Side-chain replacements in a minibinder against the EDC3 YjeF N-terminal domain

The target is the YjeF N-terminal domain of enhancer of mRNA-decapping protein 3 (EDC3) from Gallus gallus: SYELHKKLLSVAEKHGLTLERRLEMTGVCASQMALSLLGGPNRLNPKNVHQRPTVALLCGPHVKGAQGISCGRHLSNHDVHVILFLPNFVKMLESITNELNLFSSTQGQQVSSVKDLPDTPVDLVINCLDCHENAFLRDQPWYKAVVDWANQNRAPVLSIDPPISEMEQGIDAKWSLALGLPLPLGERAGRVYLCDIGIPQKVFQ

The starting binder is a 93-residue minibinder: SEKVKEIESQIIYLFLKIIDKGDDDGDDMREILKLQRELVEFRKKRVNDPKIKEVEKLIKELEKLIKKGDDKGSQEVMTKIMRVLFKIPASNR

Backbone model:
Amino acid sequence: SYELHKKLLSVAEKHGLTLERRLEMTGVCASQMALSLLGGPNRLNPKNVHQRPTVALLCGPHVKGAQGISCGRHLSNHDVHVILFLPNFVKMLESITNELNLFSSTQGQQVSSVKDLPDTPVDLVINCLDCHENAFLRDQPWYKAVVDWANQNRAPVLSIDPPISEMEQGIDAKWSLALGLPLPLGERAGRVYLCDIGIPQKVFQ
Amino acid sequence: SEKVKEIESQIIYLFLKIIDKGDDDGDDMREILKLQRELVEFRKKRVNDPKIKEVEKLIKELEKLIKKGDDKGSQEVMTKIMRVLFKIPASNR
């Protein structure tokens, strides 16, 4: 199933649905779901500016993290207070750098240490920490710290495109978005919704 | 040390790149193998840890899998190497 999804995305790429296009579609779809979970237009009404929702966005240094950064930009453009966590590495993937450049042109905040995340509950946590082959990342000191923060913050959690297999440790989500194709997600995924990223019909043939 | 952190960061970057975009001619995987050997040699001079021997064994297995063109096996062994190697202390101080 993971291999089928990987192949599906490869074929979509050859049809012109590039990673950048998929990142943008994912960001839009995920941000719209997050806005709905935050209470929609009534919550974001200018009359309620002192009640502006805060979202902690937790991104790993990989493509699934880049999906999260795209979501963060769209949320920030809709007057959500976004705090983006991204661990600092000497060298970053192009997909991460490109999405960060766009995010930096919003009012959103970026932090690289768990110490800089709020010590009070946020309104929603968006989880993009894990990718399929991330066992080595889970051994990093920042990983345990951010997972502990998320599980203790008491905010509901939305995961975007979480890996298929159940992990021994991780963030427990209330909801998850699966991209383009329903996938068997683990117990930590909560209720699963399908995100339409615009894969052309002929790719499925 | 800073040299160790730089090498570890480069290994992580290359592996995530392979997972993301593939490795058309195997150059990125071979560079990872080179960097892992450098890190092992650095650690052998500063630390006595049984994990060093385990990593050397896994590196030989990785080398065989790369030669066979077994991409899935190579990535699985690479993950094992990184998990063991990154846990070895940098030195006795």

The site consists largely of target loops. Binder helix 1 lies along the target stretch from F89 to E94 and also reaches target P61, V63, E133 and F136. Binder helix 4 meets target A135, F136 and D139. Target F136 sits between the two helices, touched by binder I12, F15, L16, M82 and R83.

Every structure and every effect on binding described here is computed from a model of the interface, not measured. Each design is built on, and compared with, the best one so far, called the reference.

Design 1. The F15H variant is predicted to bind worse than the starting binder. Binder position 15, in helix 1, rests against target F136 with either side chain. Histidine is smaller and more polar than phenylalanine, so it probably makes a poorer partner for that hydrophobic ring. F15 stays.

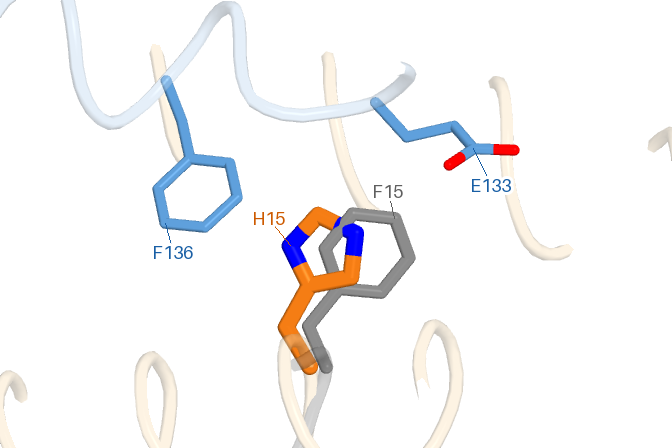
F15H beside target E133 and F136, with the old side chain in gray, the new one in orange and target residues in blue. Only one of the repeated predictions is pictured each time, with dashes for its possible hydrogen bonds; the text counts only contacts that most of the models share.

Design 2. With Q10W and R83I together, predicted binding is enhanced. In helix 1, Q10 only grazes target K91, whereas W10 lies against both V90 and K91. In helix 4, I83 keeps the contacts with target A135 and F136, giving up a salt bridge to D139 but also a like-charge approach to R138. The broader tryptophan surface or the relief of repulsion could each help, and their effects cannot be separated. This design becomes the reference.

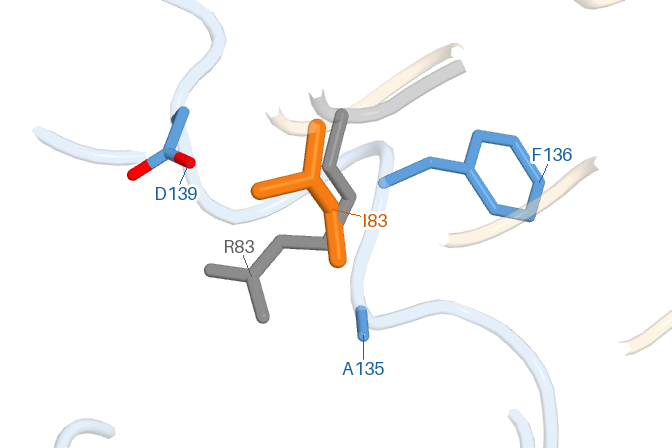
R83I with target A135, F136 and D139.

Design 3. Upon K87H, the complex is expected to form as readily as before. This helix 4 residue trades its salt bridge with target D139 for a hydrogen bond to the same side chain, which may be adequate compensation. The reference keeps K87.

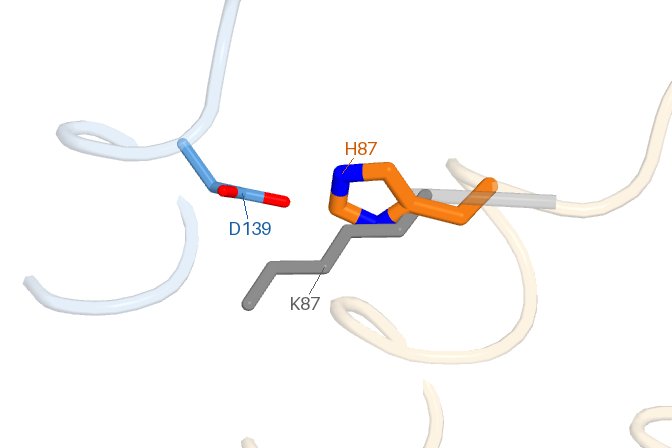
K87H next to target D139.

Design 4. For L16N, the prediction is essentially no change in affinity. Binder L16 makes nonpolar contacts with target P61, L93 and F136. Asparagine touches target H62 and L93 and hydrogen-bonds to N134 and the P61 backbone. These bonds plausibly offset the lost hydrophobic contact, but the replacement is not kept.

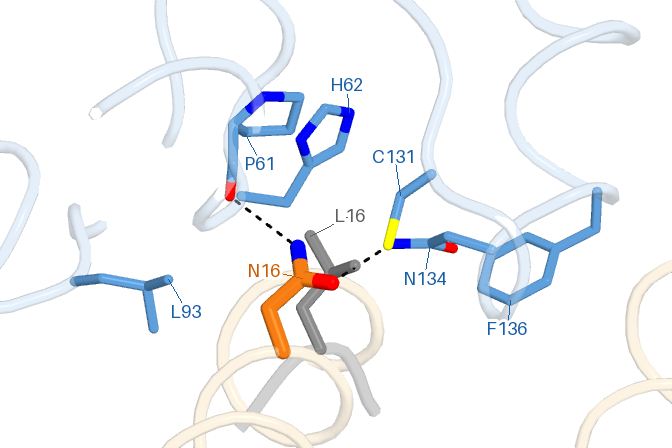
L16N among target P61, H62, L93, C131, N134 and F136.

Design 5. The F86Q variant is modelled to bind about as well as the reference. Binder F86, in helix 4, only skims target F136 and Q140, so there seems to be little packing to lose. Glutamine adds a hydrogen bond to the target F136 backbone without clear benefit, and F86 stays.

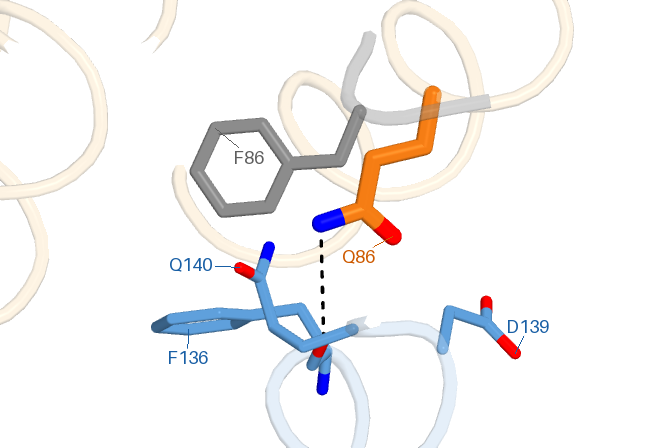
F86Q near target F136, D139 and Q140.

Design 6. K21Y in the binder leaves predicted binding about as it is. The salt bridge to target E94 goes, while tyrosine lies against target L19, V63 and L93 and hydrogen-bonds to S95. The wider contact may merely balance the lost charge pair. The reference is unchanged.

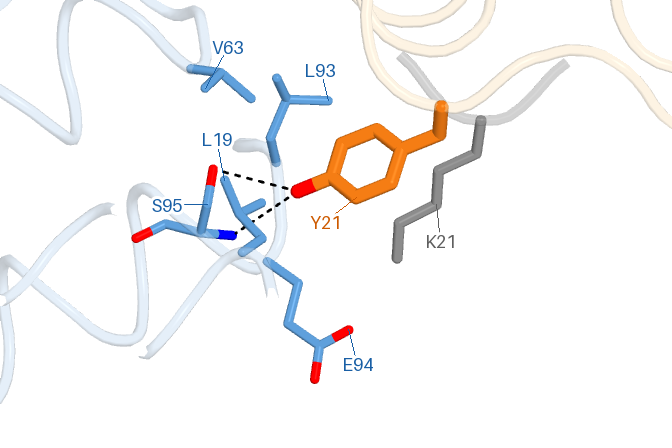
K21Y with target L19, V63, L93, E94 and S95.

Design 7. Set against the reference, the variant with V4L and I12Y is predicted to bind far worse. Binder position 4 has no lasting contact with the target in either form. I12 fits against target F89, F136, L137 and Q140, and tyrosine exchanges the last of these for P61. Meanwhile binder S9 loses its hydrogen bond to the target V90 backbone, and binder F15 leaves target F136. The larger ring probably displaces its neighbours, although V4L may contribute. Neither replacement is kept.

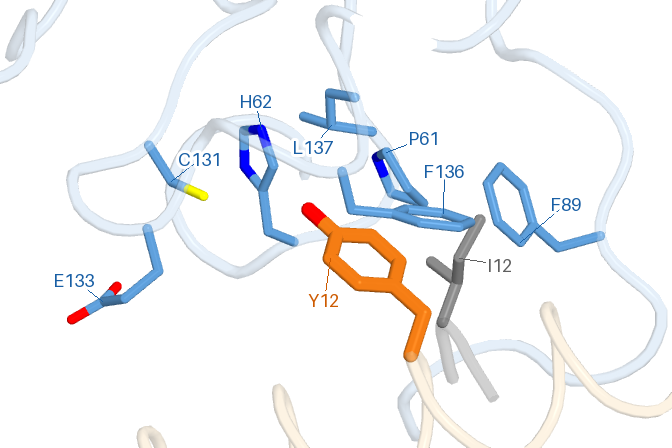
I12Y among target P61, F89, F136, L137 and nearby residues.

Design 8. In the presence of F15Y, modelled binding appears unaffected. Tyrosine keeps the contact with target F136 and also reaches E133. Taken with F15H, this suggests that position 15 prefers a six-membered aromatic ring and has room for a hydroxyl. The reference retains F15.

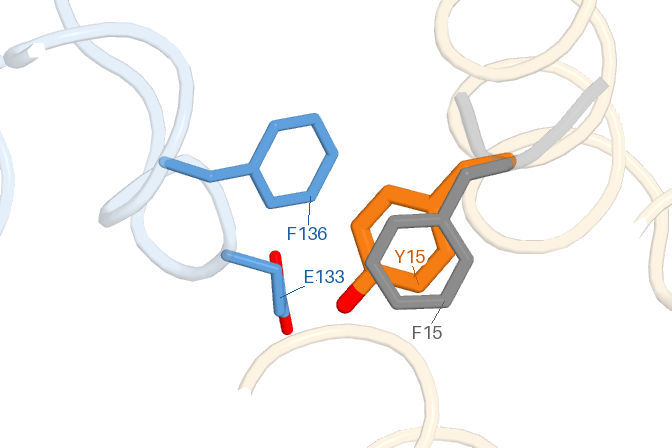
F15Y beside target E133 and F136.

Design 9. With E8Y and I83F, the complex is predicted to form less readily. Neither residue at binder position 8 engages the target consistently. F83 touches target A135 and F136 as isoleucine does, but binder M82 loses target F136 while binder F86 gains it. A rigid ring at 83 may disturb the seating of helix 4, though the pair does not isolate it. Both are dropped.

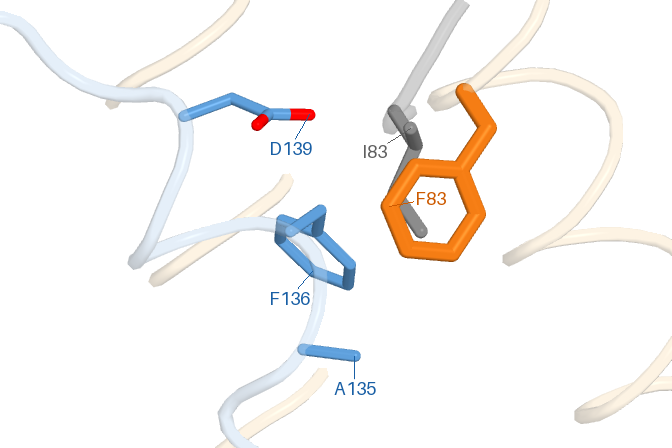
I83F with target A135, F136 and D139.

Design 10. For W10M with K17E, the predicted outcome is a loss of affinity. M10 holds target V90 but no longer covers K91. Binder position 17 goes from a glancing contact with target L93 to a closer one. Either the smaller surface at 10 or a carboxylate beside a leucine could be responsible. The reference stands.

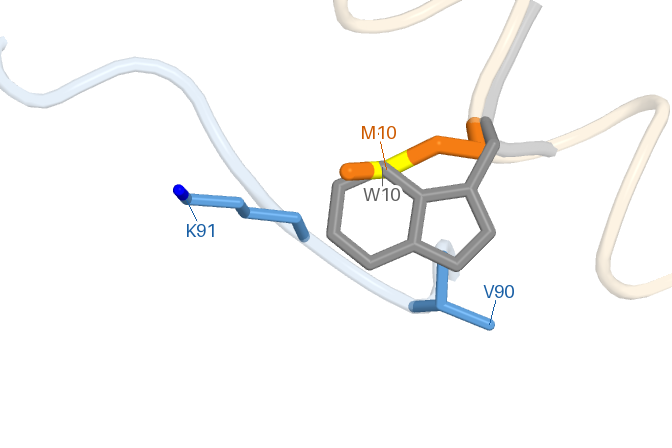
W10M beside target V90 and K91.

Design 11. The variant with K21E and I83R is predicted to bind better. Restoring R83 recovers the salt bridge to target D139 while keeping A135 and F136. Binder E21 gives up the bridge to target E94 and finds no stable partner, but neighbouring D20 now touches target V63 and L93 and hydrogen-bonds to the V63 backbone. The gain could come from either region. This becomes the reference, differing from the start by Q10W and K21E.

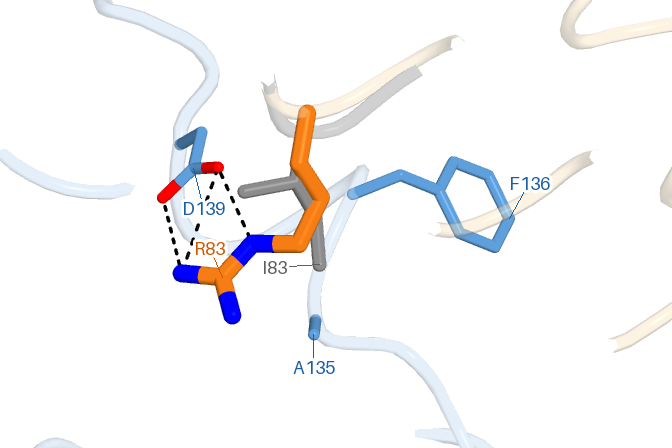
I83R with target A135, F136 and D139.

Design 12. E6K and L16D in the binder weaken predicted binding. Position 6 touches target V90 before and after. D16 gives up leucine's contacts with target P61, H62 and F136 for a contact with L93 and a hydrogen bond to N134, and binder D20 loses its bond to target V63. Since the similarly sized asparagine is tolerated in design 4, the likely cost is partly burying a charge. Neither is carried forward.

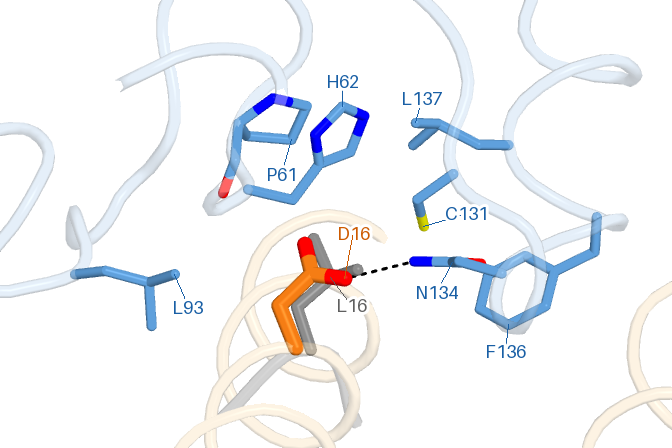
L16D among target P61, H62, L93, N134, F136 and nearby residues.

Design 13. The variant with W10M and D20W is judged about equal to the reference in computed binding. Here M10 reaches both target V90 and K91. W20 loses the hydrogen bond to the target V63 backbone but spreads over H62, V63, L93 and C131. Added packing may compensate for that bond, or the two replacements may offset each other. W10 and D20 stay.

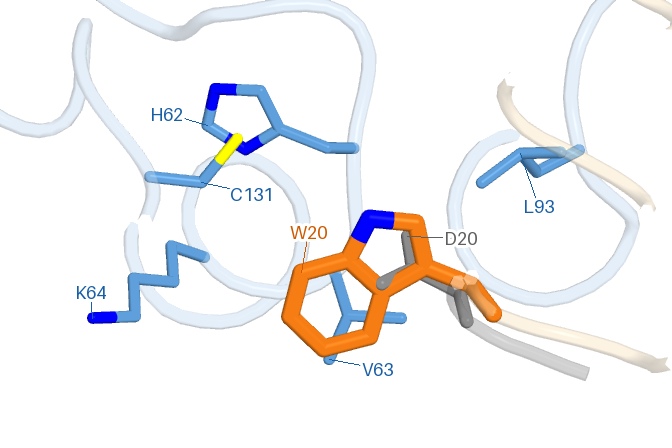
D20W with target H62, V63, K64, L93 and C131.

Design 14. With E6K alone, predicted binding appears unaffected. The contact with target V90 becomes marginal, apparently at little cost. This points to L16D as the main source of the loss in design 12. The reference keeps E6.

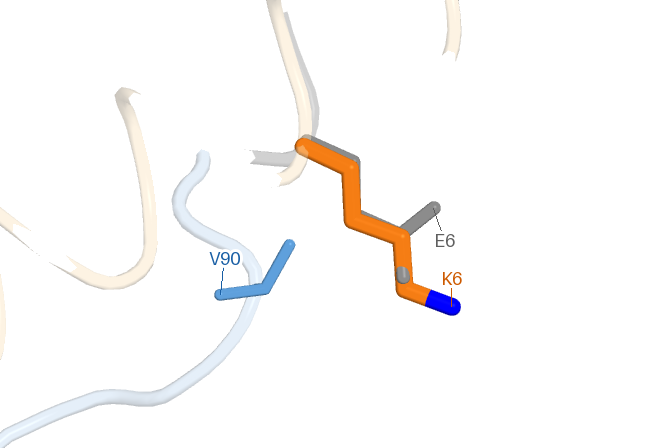
E6K next to target V90.

Design 15. Upon S9Y, the complex is expected to form slightly less readily. Binder S9 sits against target V90 and hydrogen-bonds to its backbone. Tyrosine gives up both interactions and lies on target N88 and F89, which seems not quite to repay them. S9 stays.

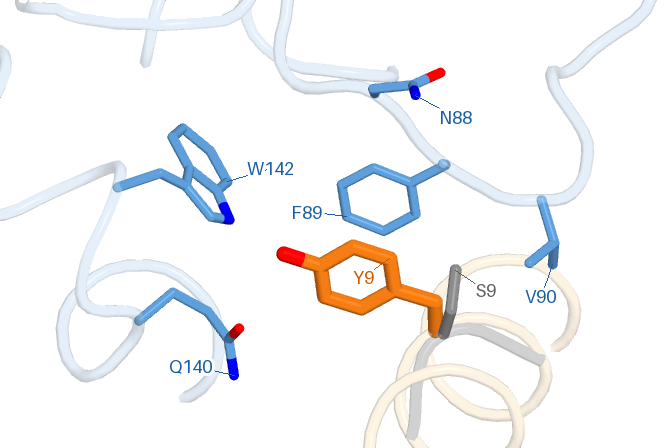
S9Y near target N88, F89, V90, Q140 and W142.

Design 16. For I12Y with F86Y, the prediction is a large loss of affinity. Binder position 86 remains at the fringe of the interface. Y12 adds target P61 and L137 to its contacts, yet binder S9 and D20 lose their hydrogen bonds to the target backbone, and binder L16 leaves target F136. I12Y is shared with design 7, which strengthens the inference that it crowds the site, although neither design tests it alone. Both replacements are dropped.

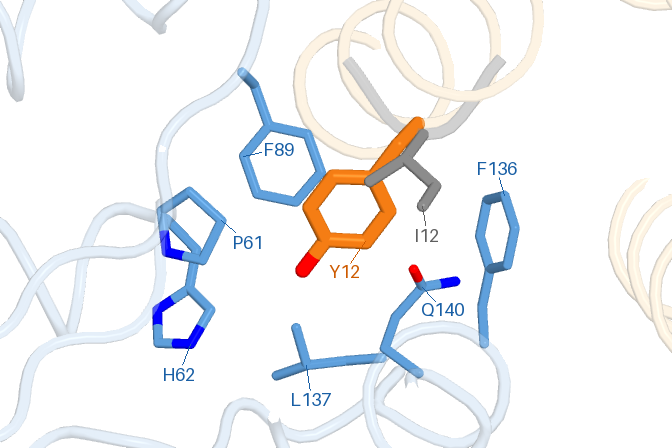
I12Y among target P61, H62, F89, F136, L137 and Q140.

Design 17. The variant with D20M and R83Y is modelled to bind far worse. M20 touches target H62, V63 and C131 but loses the hydrogen bond to V63. Y83 stays on target A135 and F136 but loses the salt bridge to D139. Earlier designs cope without each of these bonds, so neither loss alone readily explains the size of the drop. Losing both may matter, as may a ring at 83, in line with design 9. The reference is unchanged.

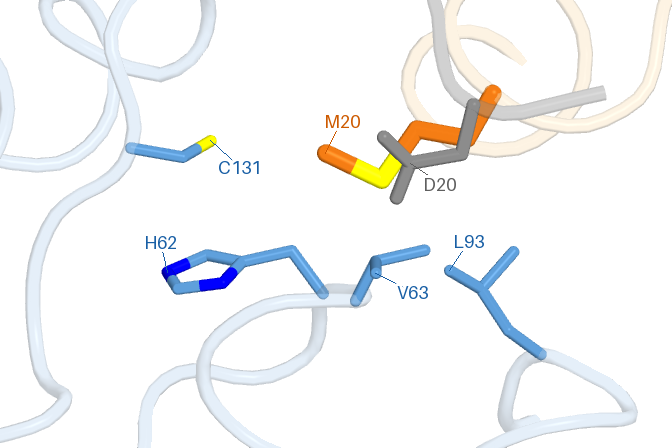
D20M with target H62, V63, L93 and C131.

Design 18. L16Y in the binder slightly strengthens predicted binding. Tyrosine keeps leucine's contacts with target P61, H62 and F136, adds L93, C131 and L137, and hydrogen-bonds to the E133 backbone. The pocket appears to have room for a large neutral side chain with a polar tip. Binder R83 loses its contacts with target A135 and F136, which may limit the gain. This design becomes the reference.

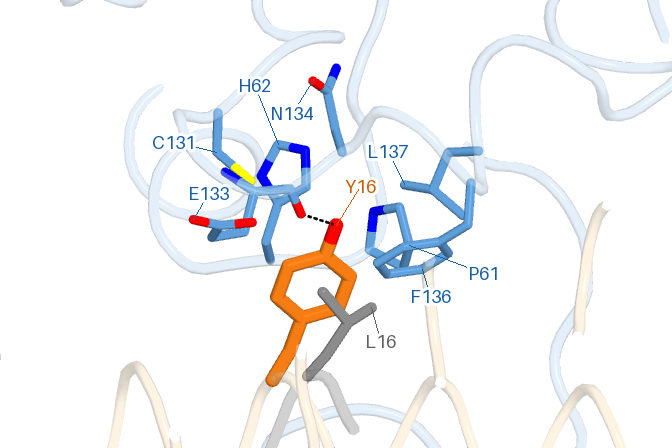
L16Y among target P61, H62, C131, E133, N134, F136 and L137.

Design 18 is the best overall. It carries Q10W, L16Y and K21E, has a confidently modelled interface, and is predicted to bind far better than the start. Its sequence is: SEKVKEIESWIIYLFYKIIDEGDDDGDDMREILKLQRELVEFRKKRVNDPKIKEVEKLIKELEKLIKKGDDKGSQEVMTKIMRVLFKIPASNR

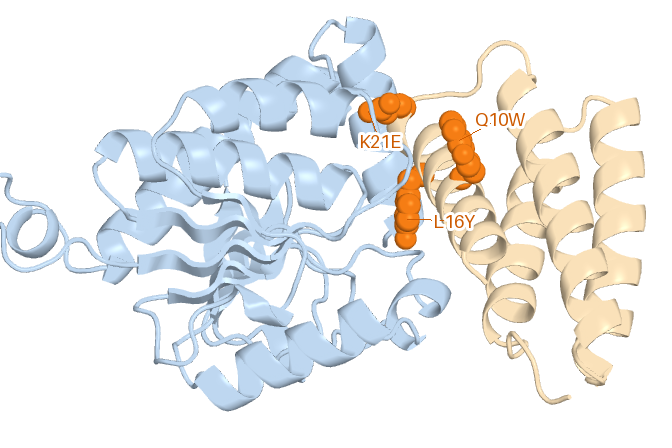
The whole final complex, with the target in pale blue, the binder in pale orange and the side chains that differ from the start as orange spheres.

The predictions favor a binder that surrounds target F136 with hydrophobic side chains, here I12, F15 and Y16 from helix 1 and M82 and F86 from helix 4. Position 12 does best with the compact isoleucine, and position 15 with phenylalanine or tyrosine. Position 16 accepts leucine or asparagine and slightly prefers tyrosine, while position 86 tolerates glutamine. Alongside this cluster, binder W10 and Y13 cover the target loop from V90 to L93, although the contribution of W10 is never isolated.

At the edges, the favored design uses short polar residues, S9 and D20, to hydrogen-bond to the target backbone at V90 and V63. Its basic residues face the acidic target loop, with binder R83 now paired with target E133 and binder K87 with target D139, where histidine also serves. Binder E21 ends up hydrogen-bonded to target S95 and the E94 backbone despite the like charge of E94, so a salt bridge there appears dispensable.

The predictions argue against histidine at binder position 15 and, mildly, tyrosine at 9. From paired replacements, they argue strongly against tyrosine at 12, against aspartate at 16 and, less certainly, against aromatic rings at 83. Extra contacts from a larger side chain are not enough on their own, particularly when neighbouring residues lose their hydrogen bonds to the target backbone.